# Designing a minibinder against a TNase-like domain-containing protein

The target is a TNase-like domain-containing protein from Betaproteobacteria.

Target sequence: MLAATLLCLVVGISDGDTLTARCGEPGQYEQVKVRLQGIDAPERKQPFGERSRQALAELTFQKEAELRCTKTDRYKRQVCTVWVAPASAPTGPHTLDAGLAMITQGMAWWYRAYSREQSLQERGQYEFAEQEAMARKVGLWRDSHPIAPWDWRKVSRESR

Starting minibinder sequence: DEDEDFSEDEEKEYKKQFKKLSKKEKIKIWFTVLYNAYGGDAEALKKLLKKLGGKLKEKLKKAQKNIKLDTDLIEEVKKLINQ

Here is the predicted structure of the unmutated complex.
């Protein structure tokens, strides 16, 4: 089955890997909760969590976005790549992959659990961007021992 | 399911497939990352590469005749990313 492509307006940012988009036609708009494919961002209460959310907002909030969606997850979110026009050409084509930009800035991790639908090209892009962000110590990689969000969630549950 | 990482076998298969990618495909990967690193600002990226272009173009001609723009961008941005 071909992935669905939707043209939407980003109307809300929940955290660094989750946003809300308004999609459809006038009079029939629907809000779609989107989980960005292939990334996992620091949790809101985790170090860099708010900075990660702000970074996604700077890339996407109140912008037209092309969503390329592959599945619905168990939380009823659409799993998509999110494409926007660059700030330098805001009326131009949607050539900026927001998830890849998040990794490049050190604001999210490459997350293989949401990567199984990623092409070999996309997996290579996300891996390379993560390795380069780590090597250059940008964003969350400024911390010498950053905790991955999936480990953070495990530790938080165990400490209750 | 959504929180599961790649298995050891999936990781090995990915690495194997990545090694089989052509030079052109690998350069496209690196160019895409570089384009994103510059916020999708193609003009800013082109200006940087013109500044560095002589050294980059000379080195890349030996390796990649078929990928003019992509090859010019990738090596120079690899240097910048590694600063």
């Amino acid at each position: 089955m071909l992935a669905a492509t939707l043209l939407c307006l980003v109307v809300g940012i929940s955290d660094g890997d989750t946003l809300t988009a308004r999609c459809g036609e006038p009079g029939q708009y629907e809000q779609v909760k989107v989980r960005l494919q292939g990334i996992d961002a620091p949790e809101r209460k985790q170090p860099f969590g708010e900075r990660s959310r702000q970074a996604l907002a700077e890339l996407t909030f109140q912008k037209e976005a092309e969503l390329r969606c592959t599945k619905t997850d168990r939380y009823k979110r659409q799993v998509c790549t999110v494409w926007v026009a660059p700030a330098s050409a805001p009326t131009g084509p949607h050539t900026l992959d927001a998830g890849l930009a998040m990794i490049t800035q050190g604001m999210a991790w490459w997350y293989r659990a949401y990567s199984r639908e990623q092409s070999l090209q996309e997996r290579g892009q996300y891996e390379f961007a993560e390795q380069e962000a780590m090597a250059r110590k940008v964003g969350l990689w400024r911390d010498s021992h950053p905790i991955a969000p999936w480990d953070w969630r495990k530790v938080s549950r165990e400490s209750r | 399911d959504e929180d599961e990482d790649f298995s050891e076998d999936e990781e090995k298969e990915y690495k194997k497939q990545f090694k089989k990618l052509s030079k052109k495909e690998k350069i496209k990967i690196w160019f895409t990352v570089l384009y994103n690193a510059y916020g999708g600002d193609a003009e800013a990226l082109k200006k940087l590469l013109k500044k560095l272009g002589g050294k980059l173009k000379e080195k890349l001609k030996k390796a990649q005749k078929n990928i003019k723009l992509d090859t010019d961008l990738i090596e120079e941005v690899k240097k910048l990313i590694n600063q």

All structures and binding outcomes described here are computed predictions, and none has been measured.

## 1. F18M

Problem: How does the starting design respond to F18M in its first helix?

Solution: The variant ranks higher and becomes the working design. The binder's Phe18 packs against the target's Gly124, while Met18 reaches both Gly124 and Leu120. A flexible, nonpolar chain probably follows this surface better than a rigid ring. The binder's Lys28 also gains a contact with the target's Gln121.

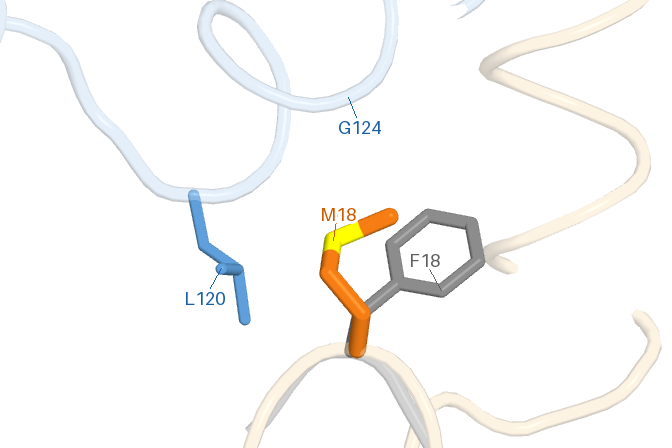
F18M beside the target's Leu120 and Gly124, with the old side chain gray, the new one orange and target residues blue. Each close-up shows one of several predicted models, with close polar atoms joined by dashes; the description keeps to bonds found in a majority of the models.

## 2. E2D

Problem: What happens when E2D shortens an acidic side chain in the binder's N-terminal loop?

Solution: The ranking is about the same, so Glu2 stays. It forms a salt bridge with the target's Arg74, whereas Asp2 makes no lasting contact. The bridge seems to contribute little, as is common for exposed charges on flexible ends.

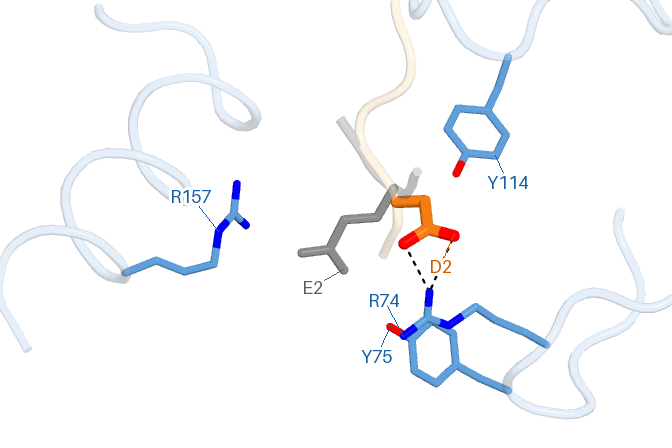
E2D with the target's Arg74, Tyr75, Tyr114 and Arg157.

## 3. E2L

Problem: Does a nonpolar residue at the same position, E2L, make a difference?

Solution: The variant ranks level with the working design and is set aside. Leu2 cannot form the salt bridge and only grazes the target's Arg74 and Tyr114. Even the negative charge appears dispensable here.

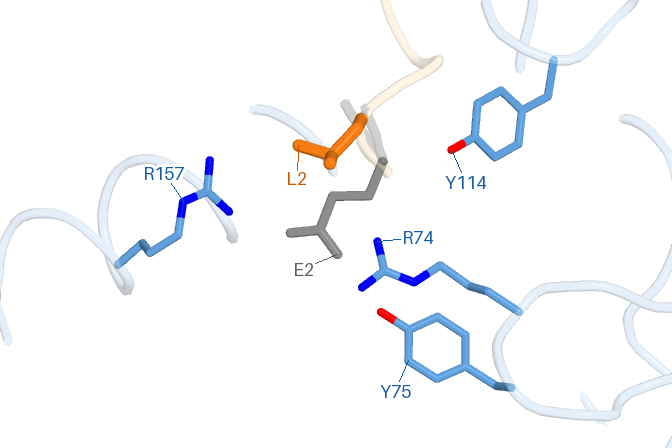
E2L near the target's Arg74, Tyr75, Tyr114 and Arg157.

## 4. K28H

Problem: How does K28H, in the binder's second helix, affect the ranking?

Solution: It hardly moves, and Lys28 is retained. Like lysine, His28 rests against the target's Gln121, and it adds a hydrogen bond to that residue. The bond may bring little because these polar groups could otherwise bond to water.

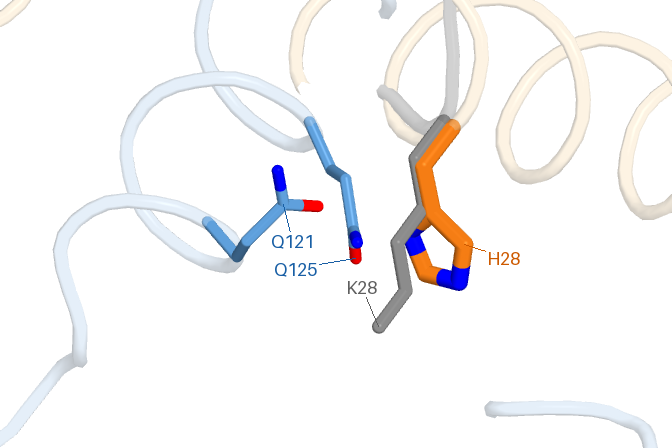
K28H alongside the target's Gln121 and Gln125.

## 5. E25R, Y35R and A37E

Problem: What follows from combining E25R, Y35R and A37E in the second helix?

Solution: This variant ranks far lower and is dropped. In the working design, Glu25 makes a backbone hydrogen bond with the target's Gln121, Tyr35 packs against and hydrogen-bonds to Thr95, and Ala37 brushes Thr104. The variant cannot be placed reliably on the target, so its contacts are unknown. Losing the tyrosine ring or crowding a charge into alanine's place could matter, but neither is tested alone.

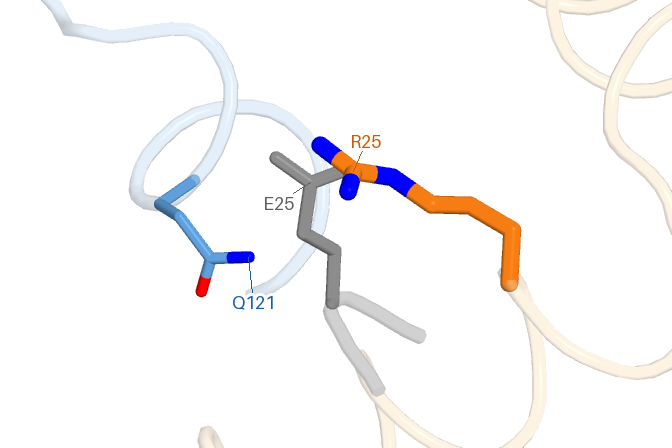
E25R near the target's Gln121, with the variant laid onto the earlier design's pose.

## 6. E2N, Y14N and W30S

Problem: How does the binder fare with E2N in the N-terminal loop, Y14N in the first helix and W30S in the second?

Solution: It ranks lower, and the mutations are discarded. The binder's Tyr14 packs against the target's Trp110, Leu120, Arg123 and Glu127, and hydrogen-bonds to Glu127 and the Arg123 backbone. Asn14 offers only a hydrogen bond to Arg123. Ser30 scarcely reaches the target's Phe128, which Trp30 packs against, and Asn2 gives up the Arg74 bridge. The binder also shifts on the target. Since position 2 tolerates other changes, the missing rings are the likelier causes.

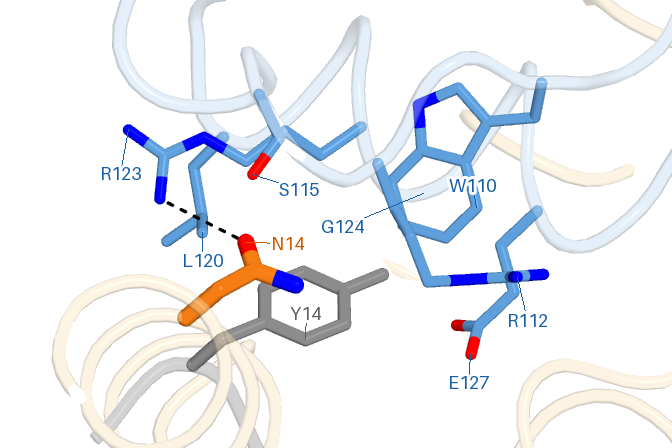
Y14N among the target's Trp110, Arg112, Ser115, Leu120, Arg123, Gly124 and Glu127.

## 7. E11R, E25K and I29L

Problem: Where does a variant with E11R in the first helix and E25K and I29L in the second rank?

Solution: It ranks far lower, leaving the working design unchanged. No trustworthy pose emerges, so only the old contacts offer clues. The binder's Glu11 pairs with the target's Arg112, which an arginine might repel. Glu25 bonds to Gln121 through its backbone, and Ile29 sits against Gln121, Gly124 and Gln125, where leucine's different branching might fit poorly. The individual effects cannot be separated.

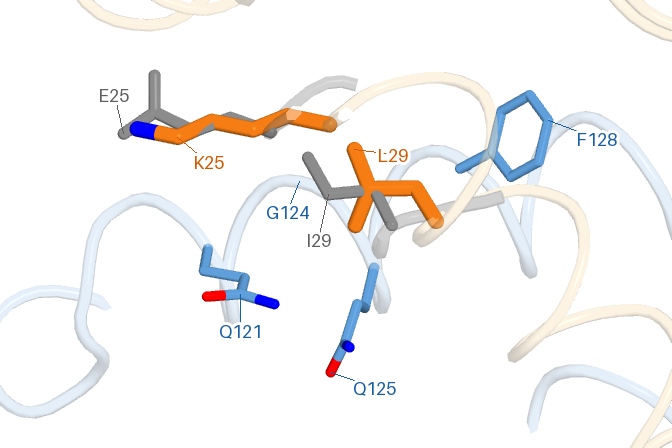
I29L and E25K with the target's Gln121, Gly124, Gln125 and Phe128.

## 8. E2M

Problem: What does the long, flexible side chain introduced by E2M do at the binder's N-terminal end?

Solution: The ranking is essentially unchanged, and Glu2 remains. Met2 trades the Arg74 bridge for no steady contact, and the binder's Phe6 loses its packing on the target's Arg116. Neither loss registers, which again suggests that position 2 carries little of the interface.

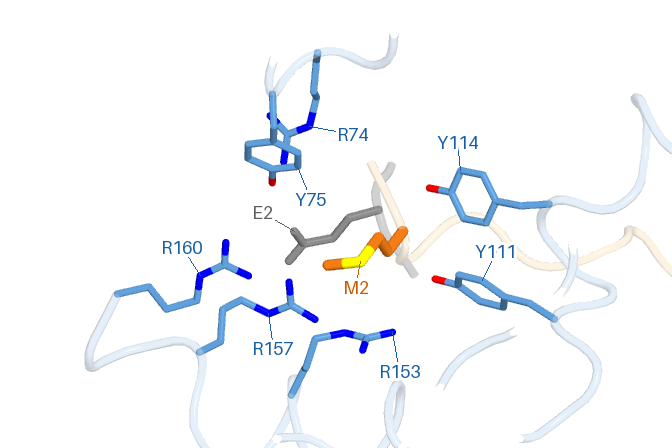
E2M with the target's Arg74, Tyr75, Tyr111, Tyr114, Arg153, Arg157 and Arg160.

## 9. W30A, Y35Q and D41T

Problem: What is the effect of W30A and Y35Q in the second helix, together with D41T in the following loop?

Solution: The combination ranks lower and is not kept. Ala30 only skims the target's Phe128, Gln35 loses tyrosine's hold on Thr95, and Thr41 loses aspartate's contact with Ser88. The binder's Val33, Asn36 and Gly39 gain contacts, while Phe6, Tyr14 and Lys28 lose some. Reduced aromatic packing is a plausible cause, though no single mutation can be blamed.

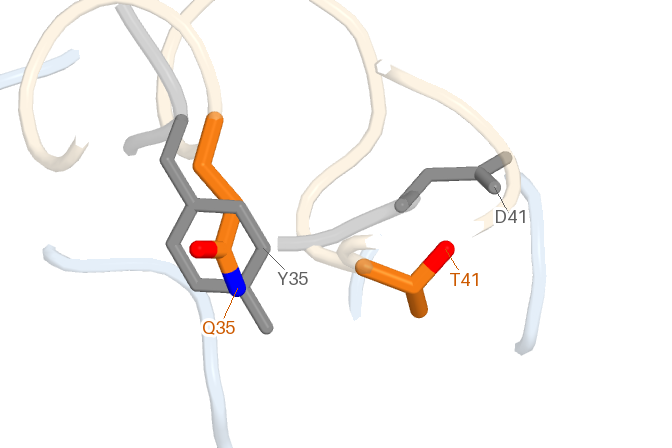
D41T and Y35Q, with the old binder laid onto the new pose and no target residue near enough to draw.

## 10. E2T, E11D and Y14I

Problem: How does E2T combine with E11D and Y14I in the first helix?

Solution: Together they rank lower, so none is carried forward. Thr2 only brushes the target, and the shorter Asp11 loses the salt bridge to Arg112. Ile14 has just a glancing contact with Arg112, replacing all of tyrosine's packing and hydrogen bonds. Isoleucine is nonpolar but lacks the ring's reach and the hydroxyl group, which may explain much of the decline.

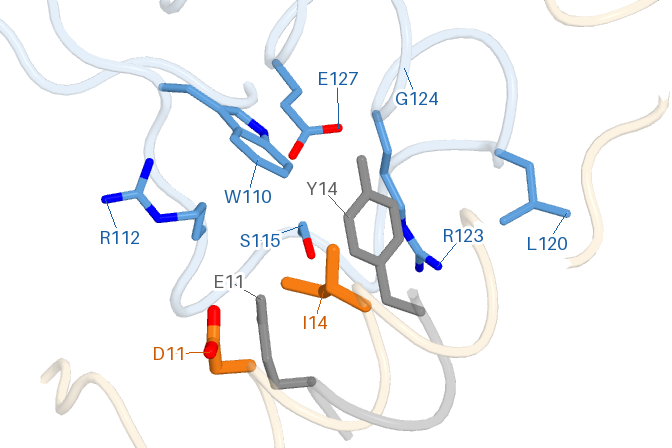
Y14I and E11D with the target's Trp110, Arg112, Ser115, Leu120, Arg123, Gly124 and Glu127.

## 11. G39R

Problem: What comes of G39R, which places a long, charged side chain in the loop after the second helix?

Solution: The variant ranks about the same, and Gly39 stays. Glycine lightly touches the target's Pro86, Ala87 and Leu96, whereas Arg39 packs against and hydrogen-bonds to Gln105. The binder's Ala37 settles onto Thr104, but Asn36 loses its packing and hydrogen bond with the target's Ala101. The gains and losses may cancel.

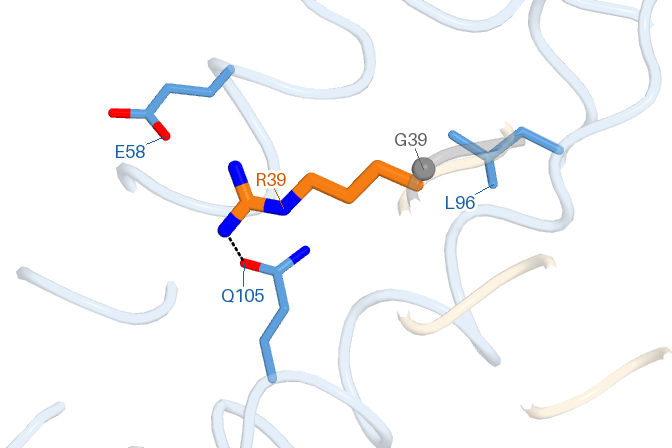
G39R with the target's Glu58, Leu96 and Gln105.

## 12. W30F, L52Q and Q64F

Problem: What results from W30F in the second helix, plus L52Q and Q64F in later loops?

Solution: The variant ranks higher, and all three mutations enter the working design. Phe30 preserves tryptophan's packing on the target's Phe128, and position 52 has no stable target contact before or after. Gln64 has none either, but Phe64 packs against Phe128 and Glu132. The neighboring binder residue Lys65 now makes a backbone hydrogen bond with Glu132 and lies against Ala135 and Arg136. This enlarged interface probably explains the gain, although the mutations arrive together.

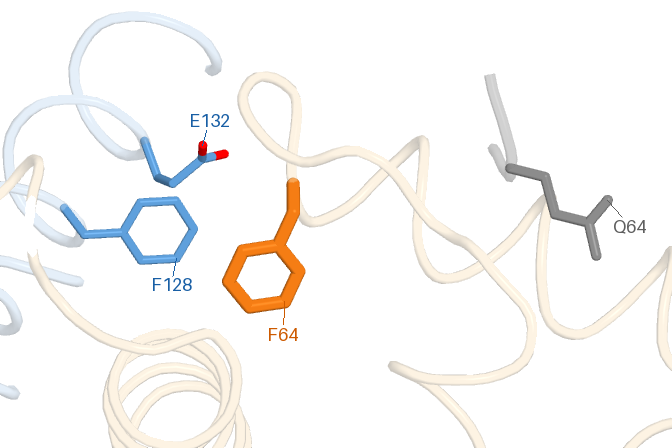
Q64F beside the target's Phe128 and Glu132, with the old binder laid onto the new pose.

## 13. F30N

Problem: How does the new working design respond to a small polar residue, introduced by F30N?

Solution: It ranks lower, so Phe30 is kept. Asn30 still touches the target's Phe128, but the binder's Phe64 no longer does. A ring at position 30 seems both to cover Phe128 and to support Phe64 beside it. The earlier serine and alanine variants also fit a preference for an aromatic residue here.

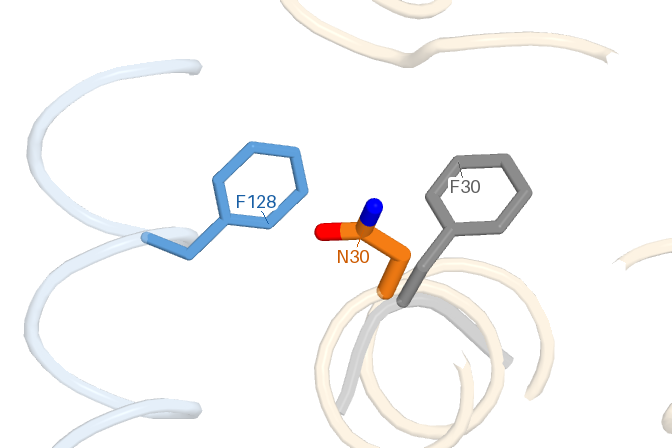
F30N next to the target's Phe128.

## 14. F64I

Problem: What happens when F64I exchanges a ring for a branched nonpolar side chain?

Solution: The variant ranks lower, and Phe64 remains. Ile64 has no lasting contact with the target's Phe128 or Glu132, and the binder's Lys65 lets go of Glu132, Ala135 and Arg136. This single mutation suggests that the ring anchors the surrounding loop, and that being nonpolar is not enough.

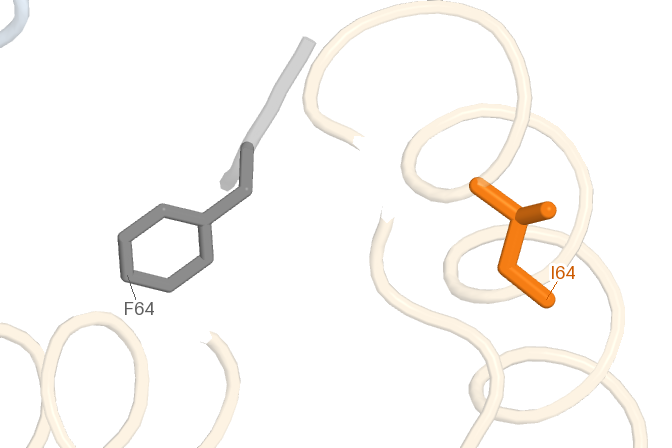
F64I, with the old binder laid onto the new pose and no target residue within drawing range.

## 15. K28R

Problem: Does it matter if K28R swaps one positive side chain for another?

Solution: The two designs rank alike, and Lys28 is retained. Arg28 only grazes the target's Gln121, which lysine packs against. Neither this looser contact nor histidine's earlier hydrogen bond moves the ranking, so the position appears tolerant.

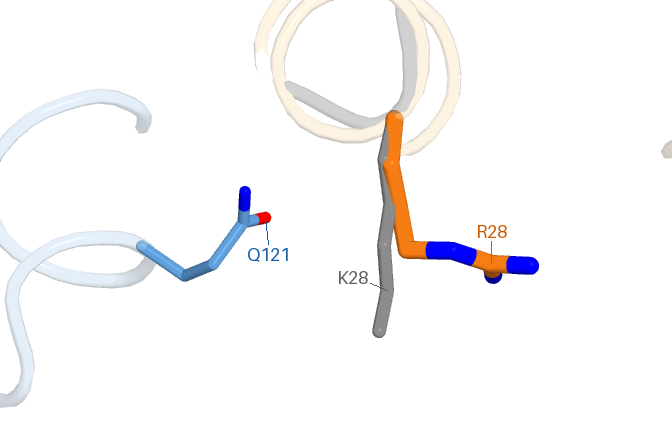
K28R near the target's Gln121.

## 16. Y14M, G39D and K65S

Problem: How does Y14M in the first helix fare alongside the loop mutations G39D and K65S?

Solution: This variant ranks lower and is set aside. Met14 still packs on the target's Leu120 and Arg123, but loses Trp110, Glu127 and tyrosine's hydrogen bonds. Ser65 keeps the backbone bond to Glu132 without reaching Ala135 or Arg136, and Asp39, like glycine, hardly meets the target. Elsewhere in the binder, Met18 leaves the target's Gly124 and Ala63 gains a backbone bond with Arg136. The losses at positions 14 and 65 could both contribute.

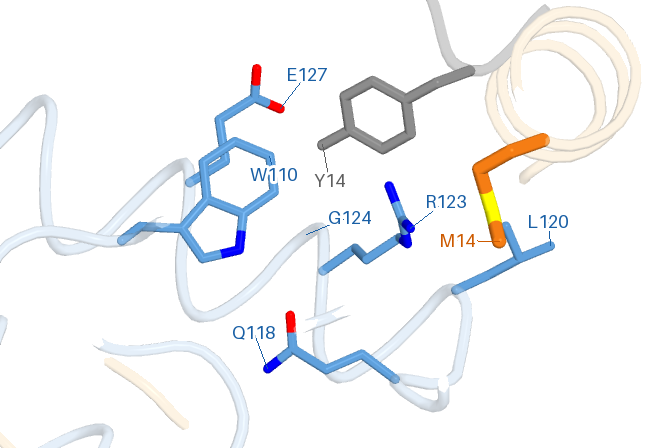
Y14M among the target's Trp110, Gln118, Leu120, Arg123, Gly124 and Glu127.

## 17. E25R

Problem: What does the charge reversal E25R do on its own?

Solution: The ranking holds about steady, and Glu25 stays. Arg25 keeps the backbone hydrogen bond with the target's Gln121, which needs no particular side chain. The binder's Thr32 gains a hydrogen bond to Gln125, while Tyr14 loses its bond to the Arg123 backbone. The steep falls in variants 5 and 7 therefore probably involve their other mutations, although the working design has changed since then.

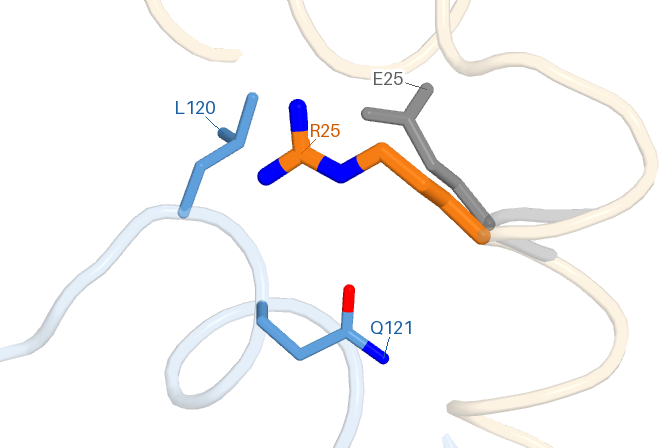
E25R beside the target's Leu120 and Gln121.

## What this target wants from a binder

The best design is variant 12, carrying F18M, W30F, L52Q and Q64F. It ranks far higher than the starting design, and its interface is predicted with confidence.

Final sequence: DEDEDFSEDEEKEYKKQMKKLSKKEKIKIFFTVLYNAYGGDAEALKKLLKKQGGKLKEKLKKAFKNIKLDTDLIEEVKKLINQ

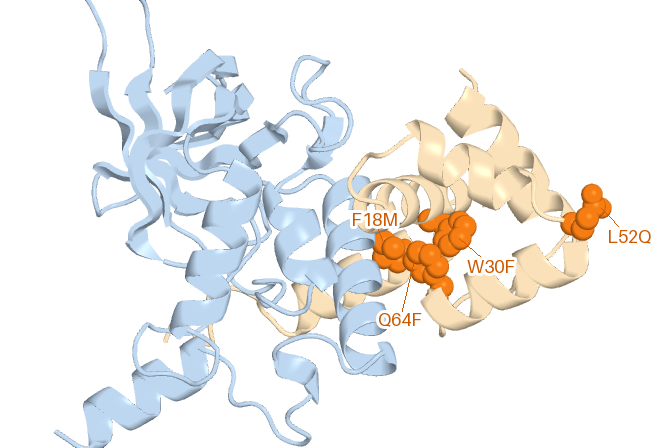
The final complex, with the target pale blue, the binder pale orange and side chains that differ from the start as orange spheres.

The predictions favor broad packing along the target helix that runs from Leu120 to Arg136. Around the target's Phe128, they favor aromatic rings at binder positions 30 and 64, with Lys65 extending the contact to Ala135 and Arg136. Flexible, nonpolar methionine suits position 18, over the target's Leu120 and Gly124. Tyrosine appears to suit position 14, combining packing with hydrogen bonds to Arg123 and Glu127, though it is only ever replaced alongside other mutations.

The binder's Ile29 and Val33 add nonpolar packing along the same helix. Tyr35 and Asn36 pack and hydrogen-bond within the target's Thr95 to Ala101 stretch, and Glu10 pairs with Arg116. These residues are sensible to keep, but none is tested alone.

The predictions show little preference among the single mutations tried at binder positions 2, 25, 28 and 39, where an added hydrogen bond or a lost salt bridge makes little difference. They mainly argue against replacing the interface rings at positions 14, 30 and 64 with small, polar or aliphatic side chains, and against combinations that disturb several established contacts at once.